User: My target is the DVR-1 homolog of Strongylocentrotus purpuratus: PDTDNDIASRDSASSLNSDWQCKRKNLFVNFEDLDWQEWIIAPLGYVAFYCQGECAFPLNGHANATNHAIVQTLVHHMSPSHVPQPCCAPTKLSPITVLYYDDSRNVVLKKYKNMVVRACGCL

My starting minibinder is: MSKKMRKLMRKSGVSKSQAIGAYISLYIALAAMGESPETIREAFEDFLENAAGNPDFRAFFDDDDDDDQ

Here is the predicted structure of the unmutated complex.
Amino acid sequence: PDTDNDIASRDSASSLNSDWQCKRKNLFVNFEDLDWQEWIIAPLGYVAFYCQGECAFPLNGHANATNHAIVQTLVHHMSPSHVPQPCCAPTKLSPITVLYYDDSRNVVLKKYKNMVVRACGCL
Amino acid sequence: MSKKMRKLMRKSGVSKSQAIGAYISLYIALAAMGESPETIREAFEDFLENAAGNPDFRAFFDDDDDDDQ
């Protein structure tokens, strides 16, 4: 079920395609940039990740593309001015929890939904 | 926290809870676009200034994070 053998027969080409293709990338969010360590107990930063890359024809197997996105990629390849390529975007997300002091000096634990990218795909 | 940032947070009416969510959201979006940490901080300061002048602007960011009532 792997039709990209012809293109990915060379590891170096596959590596370059991976760097340009939609994938999850590291992104560290740092609360200390605002000196929020004064009131945030934990975490003082975390890896949120983000999705970046192209969803251009042909999509590789790591693109996690929907059937619709695959078709949209083909239509864009054939007619770029009519239809954009699909978006490289999160397909699975997780929350983070932050422990901090509120203005009344109470310790608060709050969950922020959809703040960690678990997987990326072409949508 | 700098004197400027503290003043902006007070004037904006943005709670610490909202500030955390807003900053994370702005950071992820702008860093994904290739913006620097300095630009991201400036965008957050701009968010706080706009929230002070427009309370509905602040509510918009709340809807983005957890409004699924």

Where do they meet?

Model: Binder helix 2 lies across a largely hydrophobic surface that includes target Phe31, Leu34, Trp36, Trp39, Tyr100 and Tyr112. All structures and outcomes here are computed, not measured. Residues belong to the binder unless marked as the target's.

User: How would you classify Met5→Arg, Lys16→Met and Ser17→Gly together?

Model: Predicted binding is greatly decreased. Originally, Met5 touches target Leu34, Lys16 forms a salt bridge with target Asp103, and Ser17 hydrogen-bonds to target Lys110. The variant has no reliable pose, so the cause is unclear.

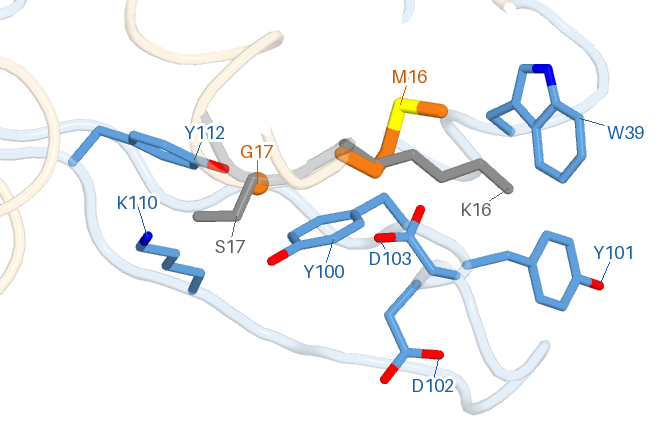
Lys16→Met and Ser17→Gly (old side chains gray, new orange) near target Trp39, Asp103 and Lys110 (blue). Each close-up shows one of several predicted models, with close polar atoms joined by dashes; some don't hold up in repeat predictions, and the text doesn't count them.

User: What do you expect from Tyr27→Met, Ala31→Val and Ala32→Leu?

Model: Probably much weaker binding. The original residues cover target Leu27, Val29 and Tyr50. Losing the ring or enlarging the alanines may spoil that fit, but no dependable pose emerges.

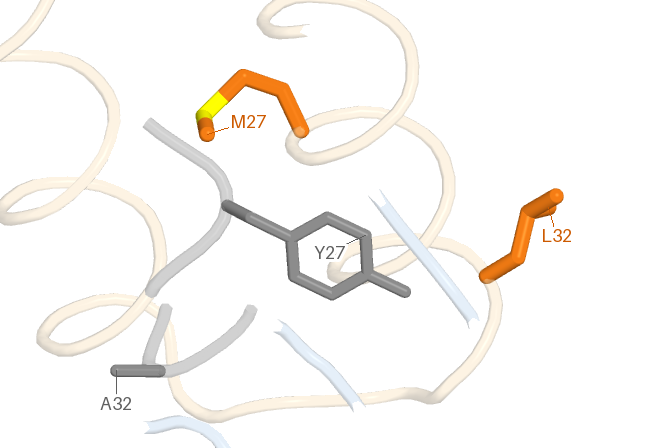
Tyr27→Met and Ala32→Leu, with the old binder overlaid on the new pose.

User: Before I order Lys11→Glu, Lys16→Met, Ser17→Gly and Tyr23→Ser, do they hurt?

Model: Yes, predicted binding suffers badly. They remove Lys16's salt bridge and Tyr23's ring, which rests against target Phe31, Leu34 and Trp36. The new placement is too uncertain to explain the loss.

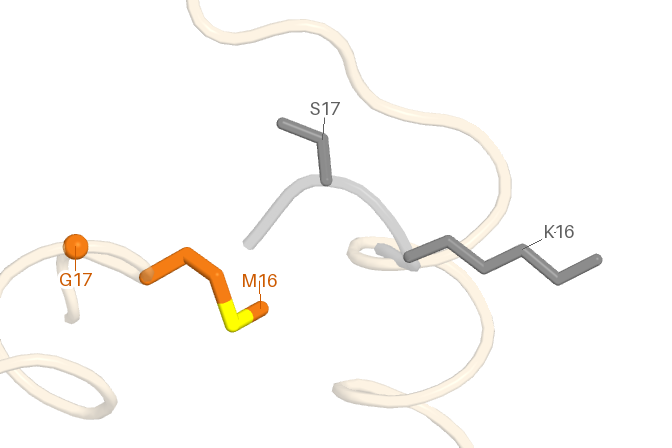
Lys16→Met and Ser17→Gly, with the old binder overlaid on the new pose.

User: With Gln18→Glu, Glu35→Tyr, Asn50→Arg and Asp64→Phe, is the complex more or less stable?

Model: More stable, as predicted, making this the best design so far. None of the replaced residues steadily touches the target, and Phe64 only grazes target Met115. Asp65 gains a salt bridge to target Lys110, but the contacts explain little.

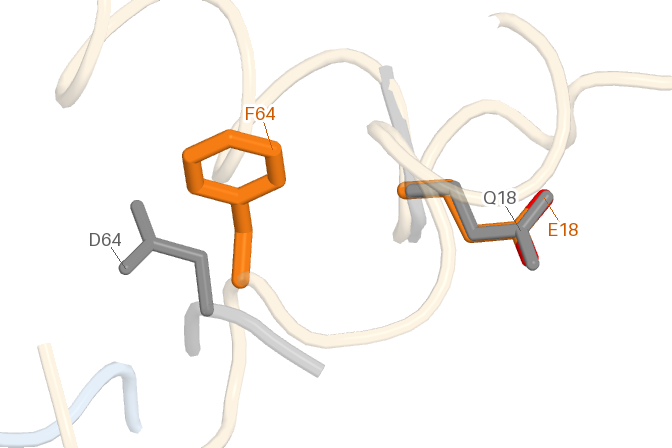
Asp64→Phe and Gln18→Glu, with the old binder overlaid on the new pose.

User: On that design, classify Ile20→Tyr, Tyr23→Val and Tyr27→Trp.

Model: Predicted binding falls sharply, with no reliable pose. Ile20 nestles among target Trp36, Ile40, Tyr100 and Tyr112, where tyrosine may be too large, though the other edits could contribute.

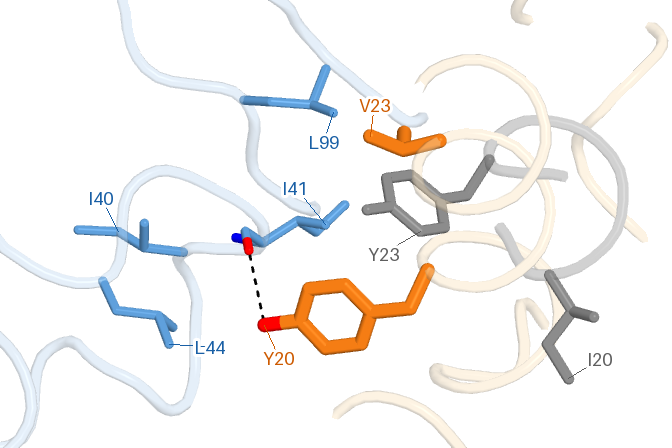
Ile20→Tyr and Tyr23→Val near target Ile40 and Leu99, with the old binder overlaid on the new pose.

User: What is expected of Lys4→Arg, Lys16→Met, Ser17→Gly and Ile24→Ala?

Model: Probably unchanged binding, so they are not kept. Met16 trades lysine's salt bridge for contact with target Trp36, while Ala24 keeps target Phe31 but loses target Tyr46 and Met115. Gains and losses may cancel.

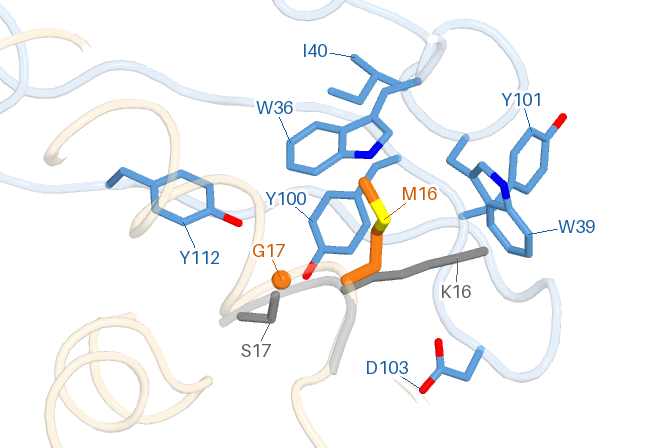
Lys16→Met and Ser17→Gly near target Trp36, Asp103 and Tyr112.

User: Does Arg41→Ile alone hurt?

Model: Yes, predicted binding suffers. Isoleucine keeps arginine's contact with target Leu34 and adds target Asp33. However, Met5 leaves target Leu34 and Tyr27 loses target Leu27 and Phe28, so the cost may be indirect.

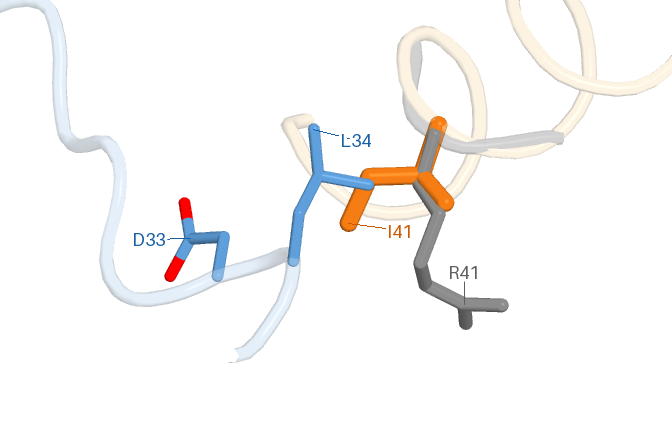
Arg41→Ile beside target Asp33 and Leu34.

User: How stable is the complex with Met1→His, Met5→Trp and Asp67→Leu?

Model: About equally stable in the prediction, so nothing carries forward. Trp5 spreads over target Trp36, Glu38 and Trp39, but His1 loses methionine's contacts and Leu67 gives up a salt bridge to target Lys113, perhaps offsetting that.

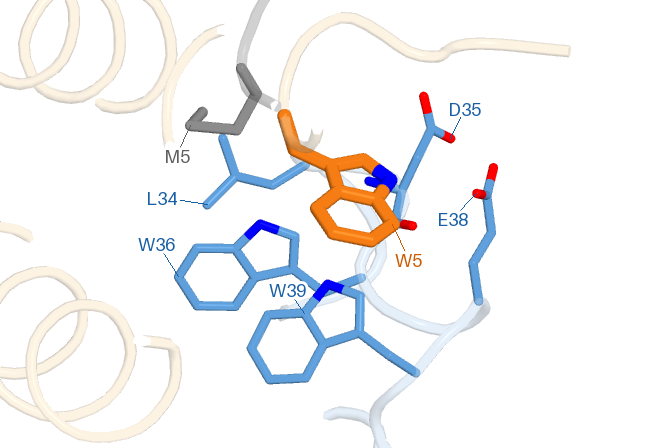
Met5→Trp near target Asp35, Trp36, Glu38 and Trp39.

User: Classify Lys16→Met, Ser17→Gly and Ile24→Met.

Model: Predicted binding is decreased. Met24 keeps isoleucine's partners and adds target Ile96 and Tyr112, while Lys16's salt bridge disappears and Ile20 loses target Phe31. Longer reach need not mean better fit.

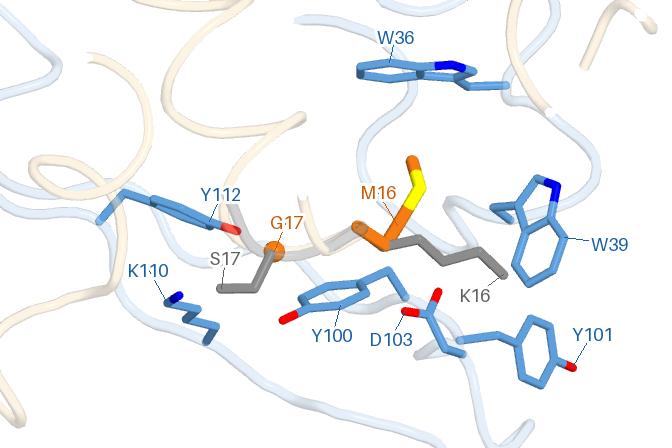
Lys16→Met and Ser17→Gly near target Trp36, Tyr100 and Tyr112.

User: What should I expect from Met5→Arg, Tyr23→Ser and Ala32→Pro?

Model: Probably improved binding, and this becomes the best design so far. Arg5 hydrogen-bonds to the backbone of target Leu34, a residue methionine only leaned on. Ser23 replaces ring packing on target Trp36 with a hydrogen bond. Pro32 keeps target Tyr50 and adds target Leu27. Any of these could help.

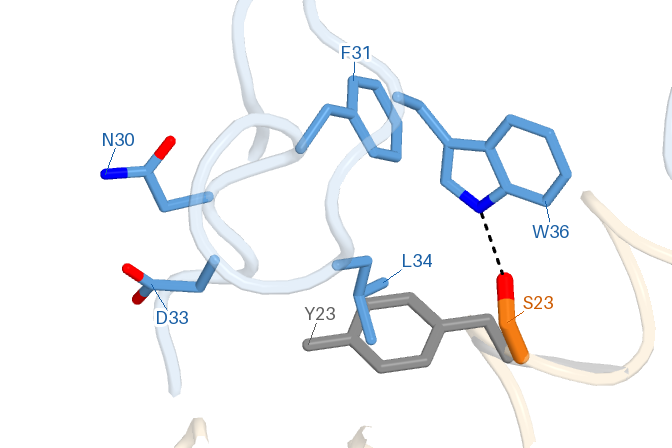
Tyr23→Ser beside target Phe31, Leu34 and Trp36.

User: Before I order Ser17→Gly alone, does it hurt?

Model: No, it is predicted to help slightly, and it is kept. Both residues hydrogen-bond to target Tyr112 through their backbone, so the serine side chain seems dispensable here.

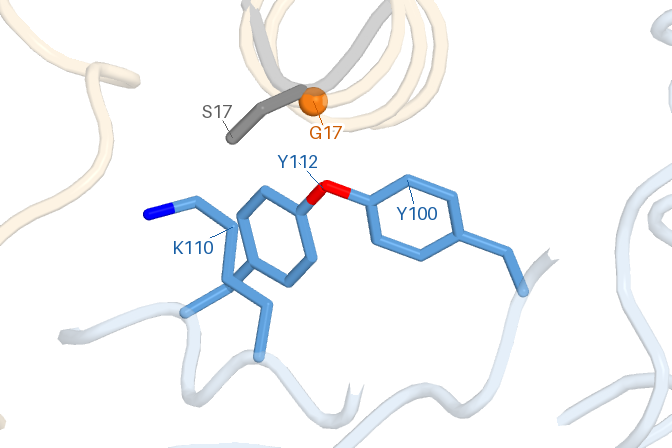
Ser17→Gly near target Tyr100, Lys110 and Tyr112.

User: Would Ser23→Phe, Pro32→Ala and Gln69→Ser make the complex more or less stable?

Model: Far less stable, by prediction, with no trustworthy pose. Removing Ser23's hydrogen bond to target Trp36 or Pro32's packing against target Leu27 may be responsible.

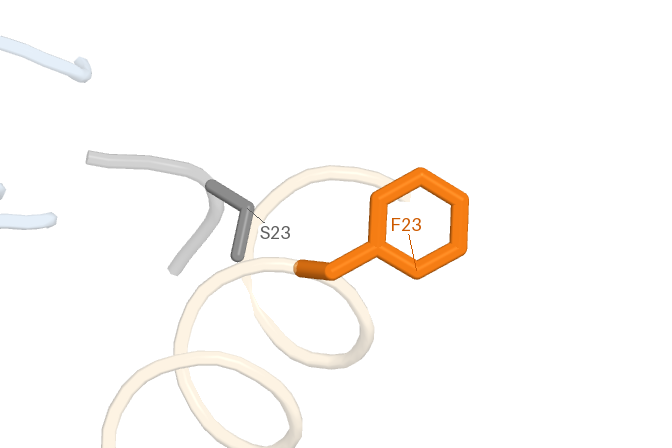
Ser23→Phe, with the old binder overlaid on the new pose.

User: Classify Ala19→Tyr, Ile28→Tyr and Pro37→Asn.

Model: Predicted binding is greatly decreased. Ala19 sits against target Trp36, Ile28 against target Leu27 and Ala48, and Pro37 against target Asp33. The tyrosines may overcrowd the interface, though their placement is uncertain.

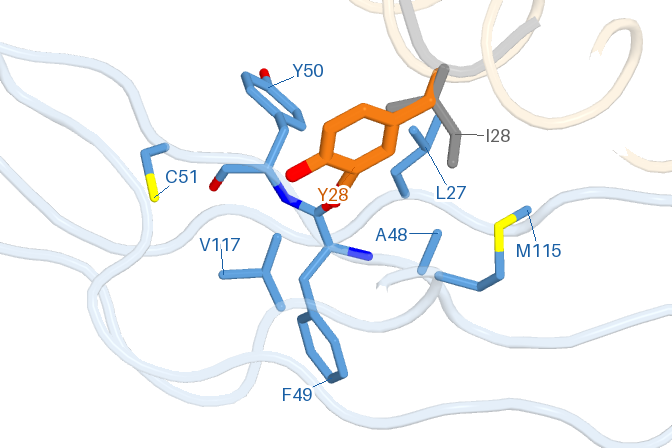
Ile28→Tyr near target Leu27, Ala48 and Tyr50.

User: What is the expected outcome of Lys16→Met, Ser25→Met and Arg41→Ile?

Model: Probably improved binding, and all three join the best design so far. Met16 gives up the salt bridge but lies against target Trp36, Trp39 and Tyr100, rings that suit its nonpolar chain. Met25 rests on target Met115, which serine only brushed, and Ile41 keeps target Leu34. Since Arg41→Ile alone hurt an earlier design, its companions or the changed background probably matter.

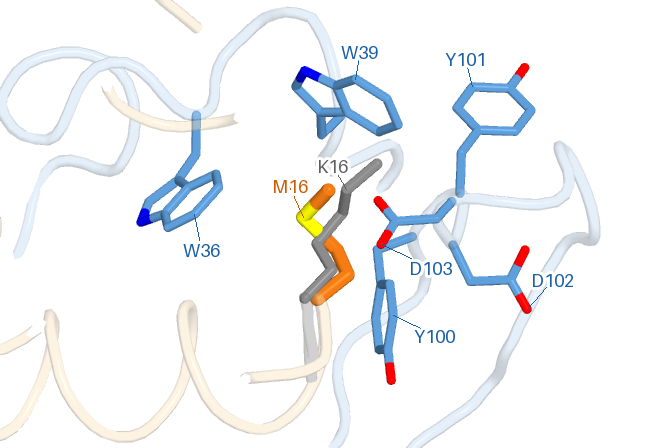
Lys16→Met among target Trp36, Trp39, Tyr100 and Asp103.

User: Would Arg5→Met, Phe44→Leu and Asn54→Asp hurt?

Model: Yes, modelled binding suffers. Met5 loses arginine's hydrogen bond to target Leu34 and its contact with target Trp36, while Leu44 scarcely reaches that tryptophan. Uncovering the ring is a plausible cost.

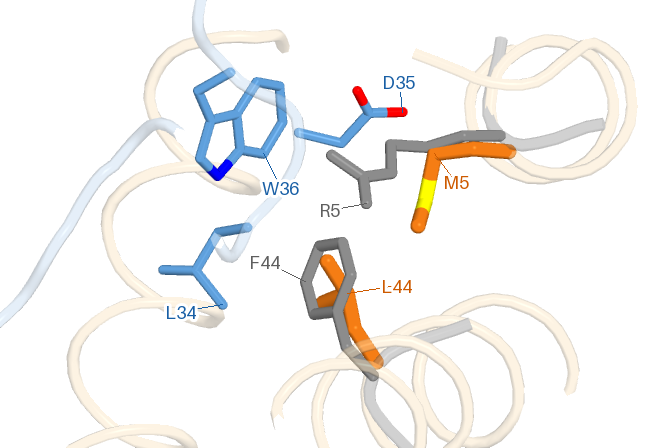
Arg5→Met and Phe44→Leu near target Leu34, Asp35 and Trp36.

User: Is the complex more or less stable with Lys11→Glu, Ile24→Ala and Phe47→Val?

Model: Less stable, as computed. Ala24 only skims target Phe31, Tyr46 and Met115, where isoleucine sat snugly. Yet it appeared in a neutral variant earlier, so the other edits may matter despite lacking steady target contacts.

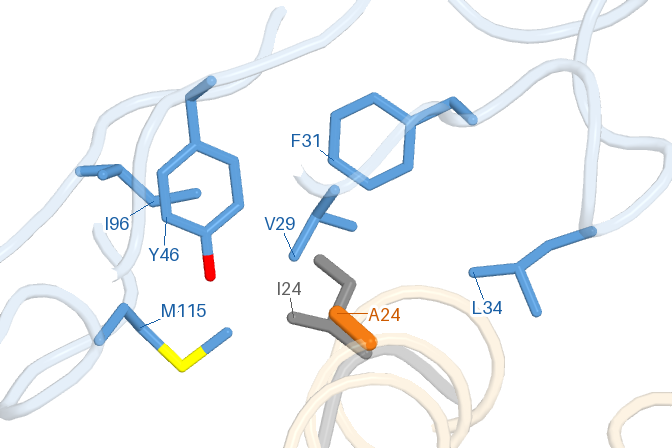
Ile24→Ala near target Phe31, Tyr46 and Met115.

User: Classify Ile24→Trp, Pro32→Trp and Asp68→Trp.

Model: Predicted binding drops steeply, leaving no credible pose. Tryptophan may not fit where Ile24 meets target Phe31 or Pro32 meets target Tyr50, and Asp68's hold on target Lys113 could also suffer.

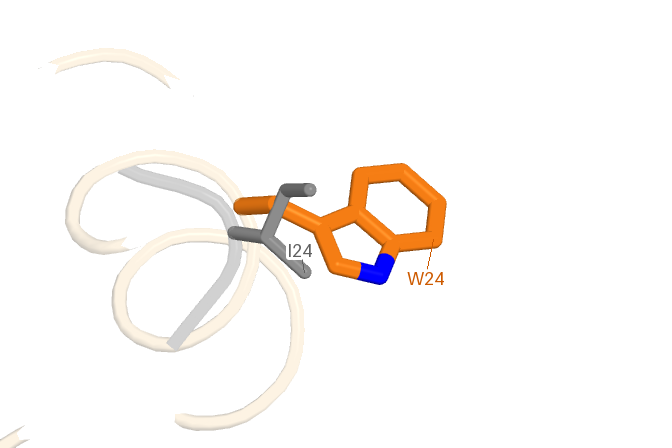
Ile24→Trp, with the old binder overlaid on the new pose.

User: What do you expect from Met1→Phe, Met16→Trp and Ser23→Thr?

Model: Probably diminished binding. Trp16 and Thr23 preserve their predecessors' contacts, but Phe1 loses target Trp36 and Trp39, and Ile24 slips off target Met115. Those losses may explain it.

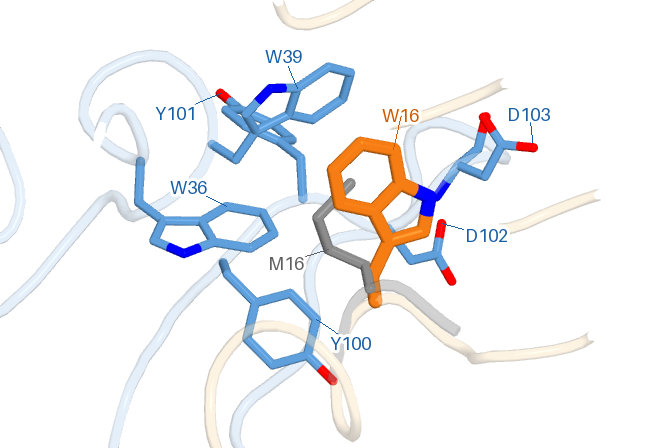
Met16→Trp among target Trp36, Trp39, Tyr100 and Asp103.

User: Before I order Gly21→Ile, Ile28→Leu, Phe44→Trp and Gln69→Asp, do they hurt?

Model: Yes, predicted binding suffers severely. Ile21 presses on target Tyr112 and Met115, and Leu28 adds target Val29, but Trp44 loses target Trp36, Ile20 loses target Tyr112, and Arg6 approaches the like-charged target Arg105. Added bulk may shift the binder.

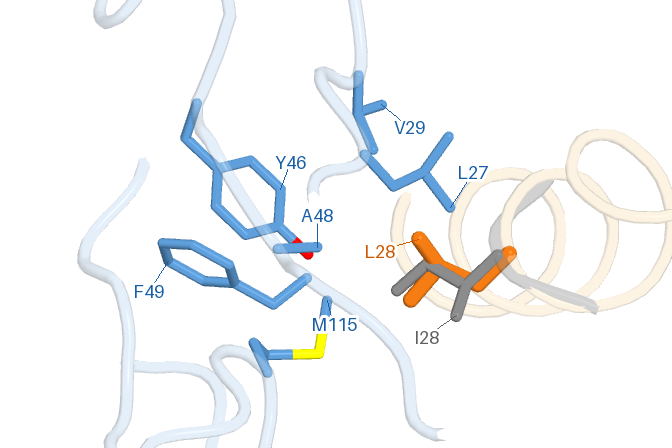
Ile28→Leu near target Leu27, Val29 and Ala48.

User: Which design is best overall?

Model: The one carrying Met5→Arg, Lys16→Met, Ser17→Gly, Gln18→Glu, Tyr23→Ser, Ser25→Met, Ala32→Pro, Glu35→Tyr, Arg41→Ile, Asn50→Arg and Asp64→Phe. It is predicted to bind far better than the start, with a confidently modelled interface.

Its sequence is: MSKKRRKLMRKSGVSMGEAIGASIMLYIALAPMGYSPETIIEAFEDFLERAAGNPDFRAFFDDFDDDDQ

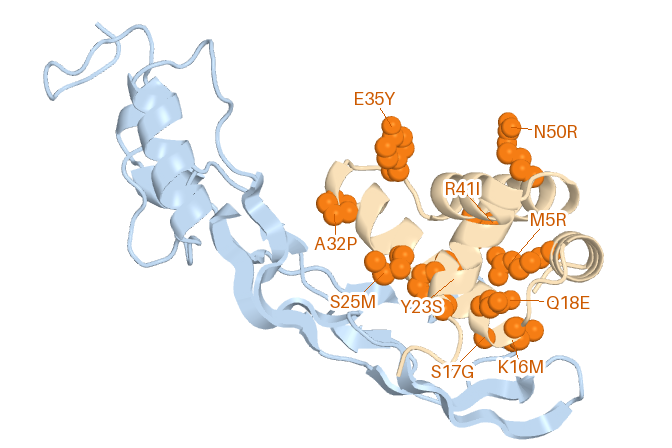
The final complex, with the target pale blue, the binder pale orange and changed side chains as orange spheres.

User: What does this target want from a binder?

Model: The predictions favor medium-sized nonpolar side chains along helix 2: Met16 and Ile20 against target Trp36 and Tyr100, Ile24 and Met25 around target Met115, and Ile28 and Pro32 by target Leu27. Tyr27 adds a ring over target Val29 and Leu34. Small residues suit positions 17, 19 and 21, and position 23 does well with serine's hydrogen bond to target Trp36, a ring also covered by Met1, Arg5 and Phe44.

They disfavor variants that uncover that tryptophan or put large aromatics at positions 19, 20, 24, 28 or 32. Most of this evidence comes from combined edits, and context matters: Arg5, Met16 and Gly17 together fare very poorly in the starting design, yet all belong to the best one.